A lone tyrosine, set in a helix among acidic and aliphatic side chains, marked the site where an antibody Fv was modelled against the bacterial RNA-binding protein KhpA. Every structure and binding outcome here was predicted by computer, not measured.

Target: MKELIEYIAASLVDDPTQVRVRQEWVGGKARLELWVAKEDMGRIIGKSGRVANAMRVLLRVAAAREGKQATLDVMEPR

Starting antibody: VH: EVQLQQSGADLVKPGASVKLSCTASGFTSTFGIIHWVKQRPEQGLEWIGRIRLDTGYTKYDPKFQGKATITTDTSSNTAYLQLSSLTSEDTAVYYCASLVLDPDGLKDYWGQGTSVTVSS VL: DIQMTQSPASLSASVGETVTITCRASGNIRSFLAWYQQKQGKSPQLLVYSASLLADGVPSRFSGSGSGTQYSLKINSLQPEDFGSYYCQHIYGTSPTFGGGTKLEIK

Numbering runs sequentially along each chain. That tyrosine, target Y7, touched both antibody chains, with target E3 and E6 on the light-chain side and target D14 and R43 on the heavy-chain side. Each step modified the baseline, the best design so far.

The first step made light-chain P96R in CDR-L3, where the proline had no steady target contact. The substitution appeared to impair predicted binding and was dropped. The arginine hydrogen-bonded to the backbone of target A10, but the antibody shifted and lost heavy-chain contacts with target S11, L12 and D14, which may have outweighed the new bond.

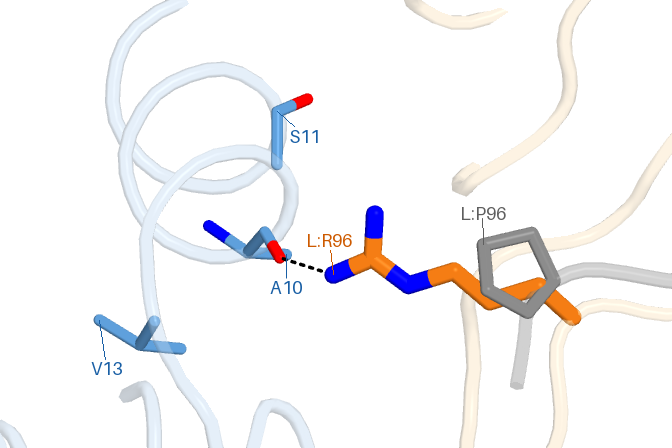
Light-chain P96R near target A10, S11 and V13, with the old side chain gray, the new one orange and target residues blue. In every panel, a dashed line is a polar contact in that particular model; a bond that most other predictions lack is treated as absent in the text.

Light-chain S50K replaced a CDR-L2 serine that rested against target E3 and Y7 and bonded to the E3 backbone. In this variant, predicted recognition improved, and it became the baseline. The lysine still touched both residues and took over a salt bridge to target E6 from light-chain R30. Its long stem and positive tip probably suited an aromatic ring flanked by acids.

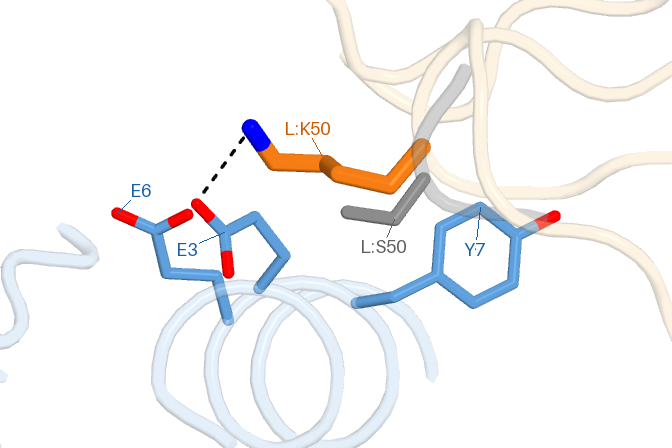
Light-chain S50K with target E3, E6 and Y7.

Next came heavy-chain T55D and P103E. The threonine had no regular partner, while the proline's backbone bonded to target R65. I'd call the pair neutral for predicted binding, and neither was kept. The aspartate found no partner and the glutamate only grazed target V57 and V61, so the added charges apparently had little to work with.

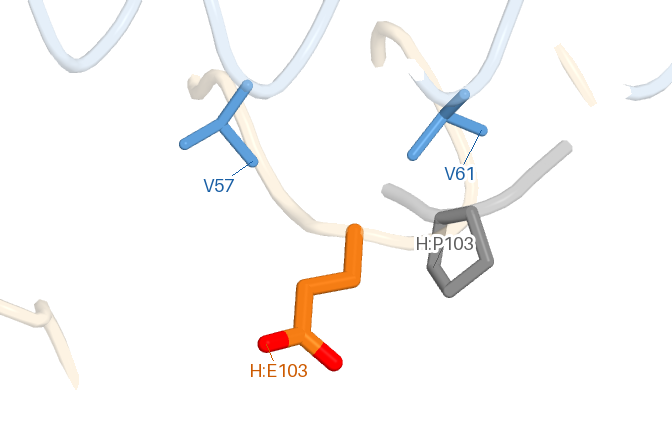
Heavy-chain P103E near target V57 and V61, with the old antibody overlaid on the new pose.

Heavy-chain L106M and light-chain I91F changed two residues that lay against target Y7, the leucine also touching target I8 and the isoleucine A10 and S11. Compared with the baseline, the variant showed a large loss of predicted affinity and was discarded. No reliable pose emerged. The phenylalanine may have crowded the helix, though either substitution could have been responsible.

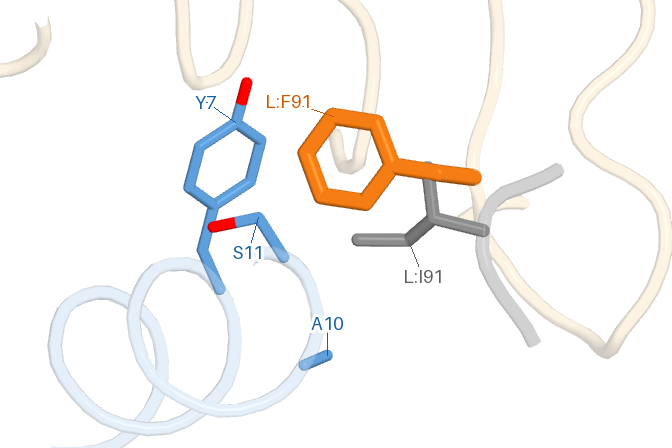
Light-chain I91F with target Y7, A10 and S11.

Heavy-chain T30E replaced a threonine touching target A54, while light-chain K50Y replaced the lysine beside target E3, E6 and Y7. The prediction pointed to a worse binder, so the baseline stood. In a different pose, the glutamate met target G42 and the tyrosine met target E3, L4 and Y7. Losing the E6 salt bridge may have contributed, but the rearrangement obscured the cause.

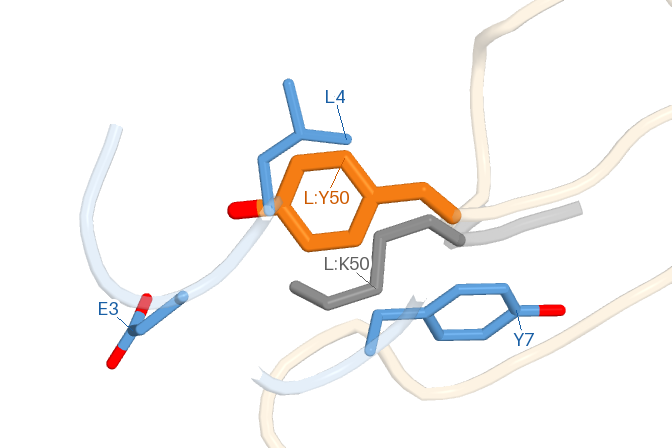
Light-chain K50Y with target E3, L4 and Y7, the old antibody overlaid on the new pose.

Heavy-chain S29F altered a CDR-H1 serine with no lasting target contact. It appeared to have no real effect on predicted binding and was not retained. The ring merely brushed target A54, probably burying too little surface to matter.

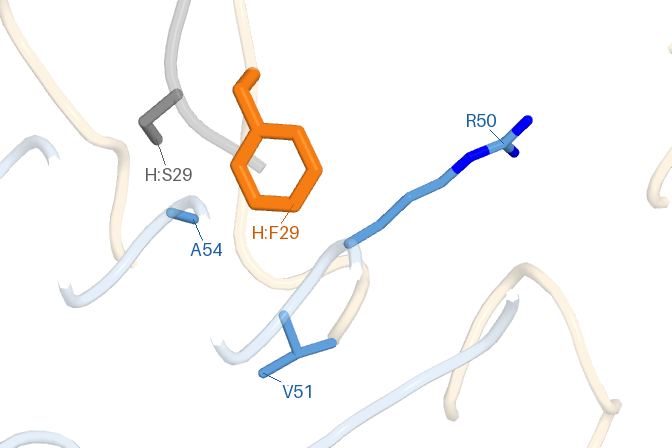
Heavy-chain S29F near target R50, V51 and A54.

Heavy-chain Y57K replaced a tyrosine hydrogen-bonded to target D14 and R43, and light-chain K50S reverted the lysine paired with target E6. Predicted recognition was about equal to that of the baseline, which stayed. The serine regained its original contacts, while the new lysine bridged to D14 but sat near the positive R43. That bridge, with another from heavy-chain R52 to D14, may have offset the one surrendered.

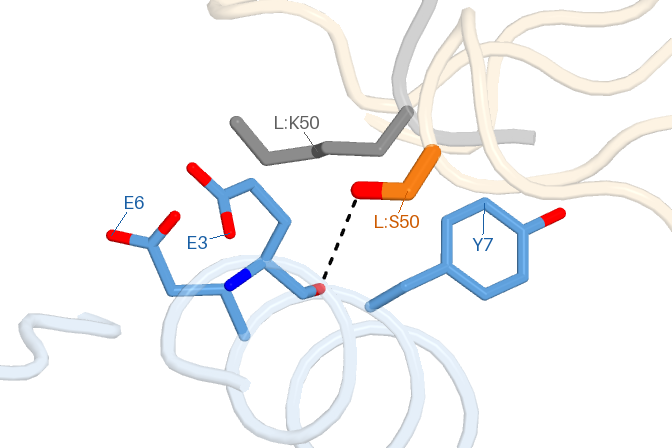
Light-chain K50S with target E3, E6 and Y7.

Light-chain L33F and L53E exchanged two leucines, the first skimming target Y7 and the second resting on target E3. I'd call this pair a loser by a wide margin in predicted binding, and it was dropped. The phenylalanine still hardly reached Y7, while the glutamate paired with target R65 in a shifted pose. An acid beside E3 may have encouraged the move, which cost heavy-chain contacts with target I8, S11 and L12.

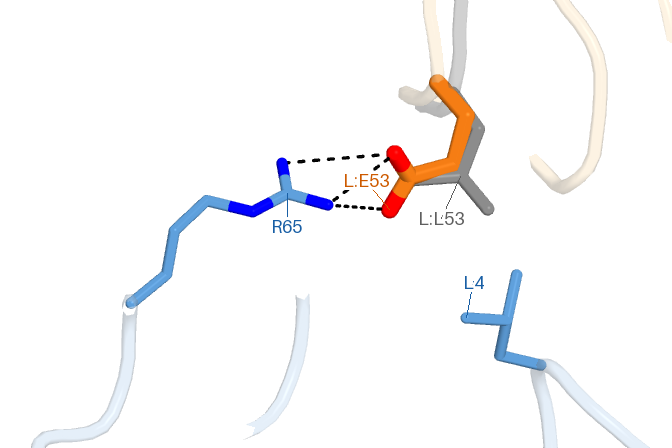
Light-chain L53E with target L4 and R65, the old antibody overlaid on the new pose.

Heavy-chain F31D was then combined with light-chain P96R. The phenylalanine had nestled against target I8, L12 and M55, and the proline had no steady partner. Relative to the baseline, the variant gained predicted affinity, and both substitutions were carried forward. The arginine again bonded to the target A10 backbone, the aspartate made no stable contact, and heavy-chain R52 picked up target L12 and D14. These contacts did not clearly explain the gain. Since P96R alone had hurt an earlier baseline, its value may have depended on its surroundings.

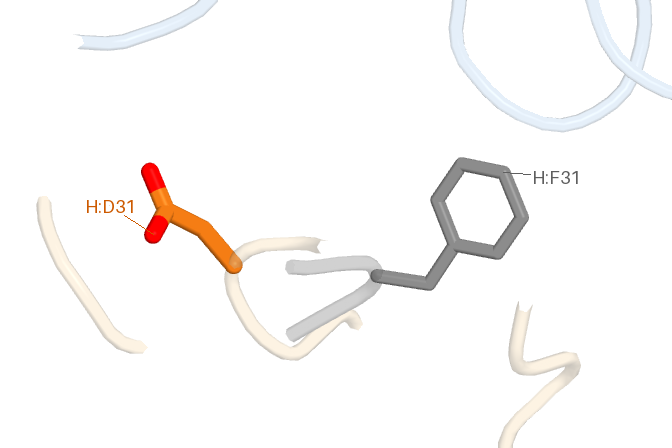
Heavy-chain F31D, with the old antibody overlaid on the new pose and no target residue near enough to draw.

Heavy-chain L101I and L106K changed two CDR-H3 leucines, the first contacting target I8, A54, M55 and L58, the second target Y7 and I8. This was probably a far worse binder, by the prediction, and it was rejected. It could not be placed on the target with confidence. Burying a charge and moving a side-chain branch could each have disrupted this hydrophobic patch.

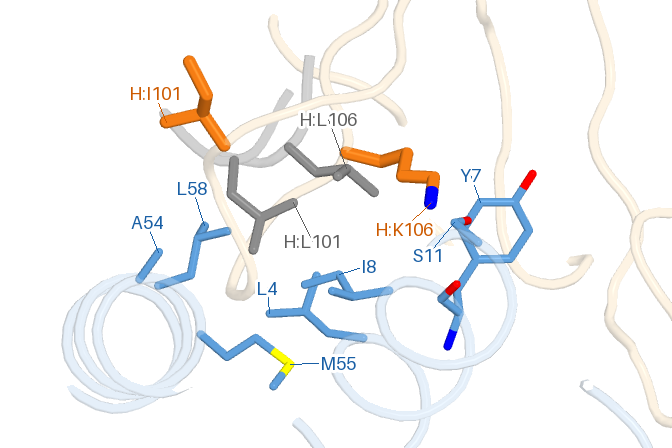
Heavy-chain L101I and L106K laid onto the earlier pose, near target Y7, I8, A54, M55 and L58.

Heavy-chain R50N and L106M followed. The arginine had held the backbone of target S11 and V13 and paired with target D14, while the leucine lay on target Y7 and I8. Together they appeared to impair predicted binding severely, and neither was kept. The pose shifted, the asparagine scarcely reached D14, and the methionine retained only I8. Lost reach, lost charge and poorer packing were all plausible causes.

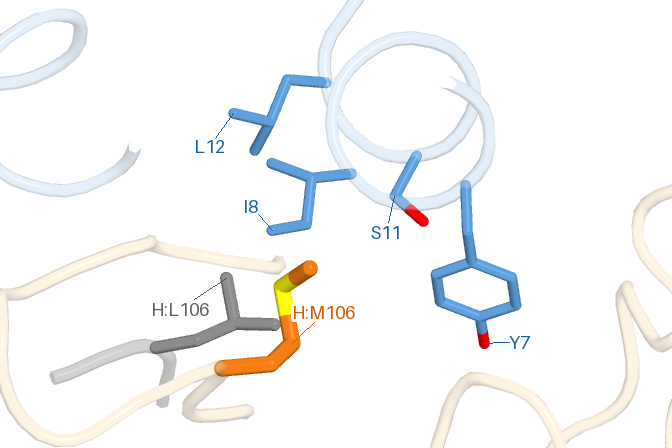
Heavy-chain L106M with target Y7, I8, S11 and L12, the old antibody overlaid on the new pose.

Heavy-chain P103E returned alone, at a proline now just brushing target V57 and V61. Predicted recognition was far poorer than in the baseline, so the proline stayed. The glutamate leaned on V57, and the antibody moved, breaking CDR-H2 bonds to target L12, V13 and D14. Proline may have steadied this baseline's loop, although the same substitution had been tolerated earlier alongside heavy-chain T55D.

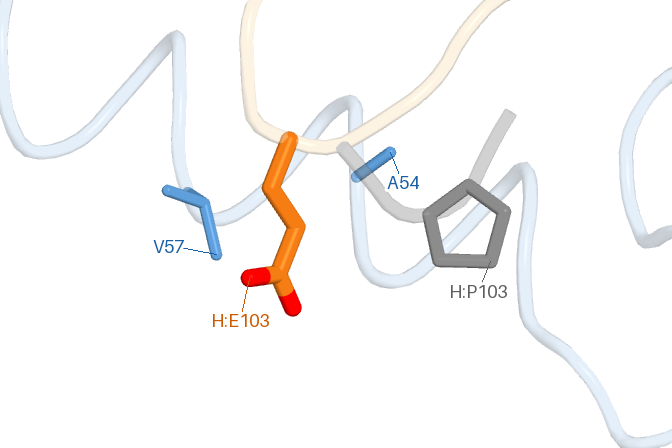
Heavy-chain P103E with target A54 and V57, the old antibody overlaid on the new pose.

Light-chain Y49R replaced a framework tyrosine lying across target L4 and Y7. I'd call it a loser for predicted binding, and it was set aside. The arginine kept Y7 but lost L4, suggesting that a broad ring covered this nonpolar surface better than a flexible, charged chain.

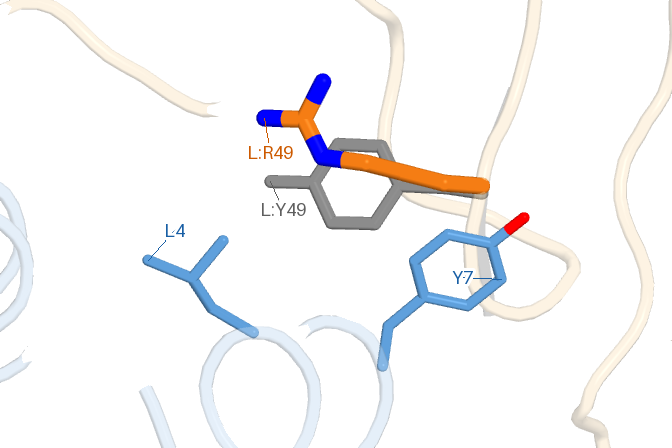
Light-chain Y49R with target L4 and Y7.

Heavy-chain R52Y and T55D both fell in CDR-H2. The arginine had bonded to the target L12 backbone and paired with target D14 while lying against target R43; the threonine had no steady contact. Against the baseline, the variant showed a gain in predicted affinity, and both were adopted. The tyrosine preserved the L12 bond and R43 packing, heavy-chain D54 and D55 both formed salt bridges with R43, and heavy-chain K59 paired with D14. Removing a positive neighbour plausibly let the acids engage R43, which D55 had not done earlier, but neither substitution was tested alone.

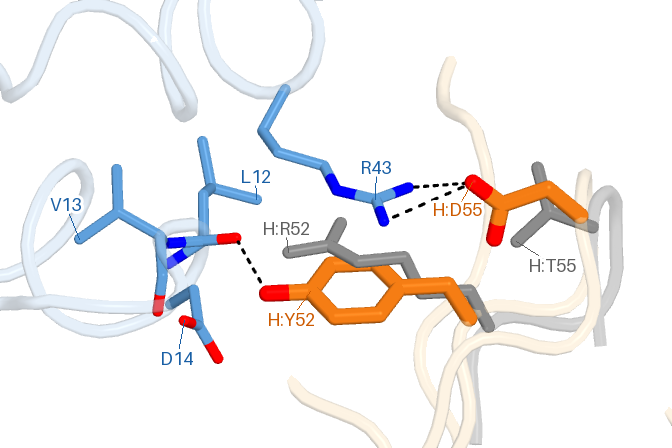
Heavy-chain R52Y and T55D with target L12, V13, D14 and R43.

Heavy-chain T28V changed a threonine without a regular partner, and light-chain Y49K changed the tyrosine on target L4 and Y7. The modelled verdict was a much worse binder, leaving the baseline in place. The valine found no partner, the lysine lost L4, and heavy-chain contacts with target R43, M55 and R65 were also lost. The resemblance to light-chain Y49R suggested that the missing ring contributed.

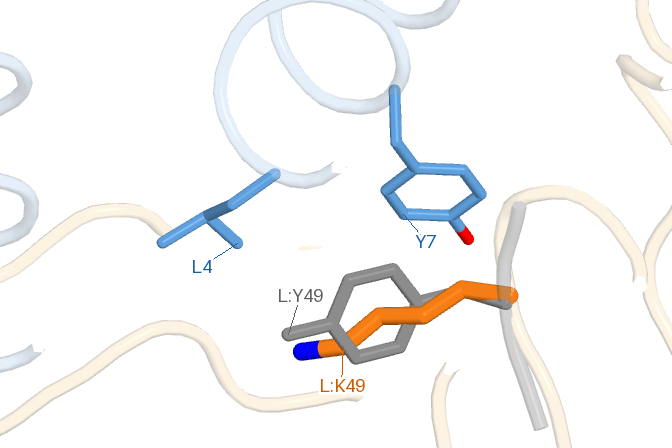
Light-chain Y49K with target L4 and Y7.

Heavy-chain D31Y and Y57R replaced an aspartate by now paired with target R50 and a tyrosine touching target D14 and R43. They appeared to leave predicted binding about unchanged and were not adopted. The new tyrosine settled against target L12 and V51, while the arginine paired with D14 close to the like-charged R43. Gains and costs may simply have cancelled.

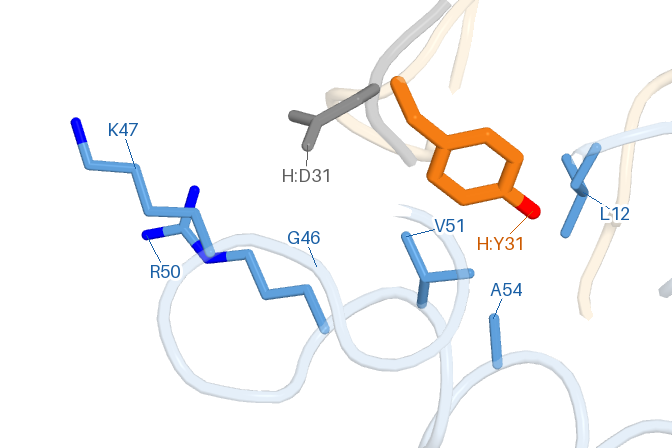
Heavy-chain D31Y near target L12, R50, V51 and A54.

The best design carried heavy-chain F31D, R52Y and T55D with light-chain S50K and P96R. It was predicted to bind far better than the start, through a confidently modelled interface.

Final antibody: VH: EVQLQQSGADLVKPGASVKLSCTASGFTSTDGIIHWVKQRPEQGLEWIGRIYLDDGYTKYDPKFQGKATITTDTSSNTAYLQLSSLTSEDTAVYYCASLVLDPDGLKDYWGQGTSVTVSS VL: DIQMTQSPASLSASVGETVTITCRASGNIRSFLAWYQQKQGKSPQLLVYKASLLADGVPSRFSGSGSGTQYSLKINSLQPEDFGSYYCQHIYGTSRTFGGGTKLEIK

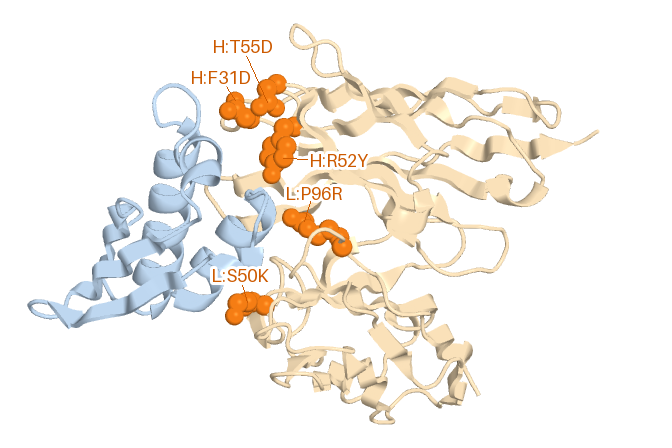
The whole final complex, with the target pale blue, the antibody pale orange and side chains that differ from the start as orange spheres.

The predictions favored a nonpolar centre with matched charges on either side. Heavy-chain L101 and L106 and light-chain I91 supplied aliphatic cover for target Y7, I8, A10 and the helix bearing M55, and every variant that altered them fared far worse, though always with two substitutions at once. Light-chain position 49 did best with its aromatic ring over target L4 and Y7. On the acidic side, the predictions favored light-chain K50 beside target E6. Around target R43, they favored an uncharged heavy-chain Y52 with acidic D54 and D55, while heavy-chain K59 served target D14, and the long arginines at heavy-chain 50 and light-chain 96 reached the target backbone. They argued against putting charges on the hydrophobic centre, and against accepting one new polar contact at the price of displacing several established ones.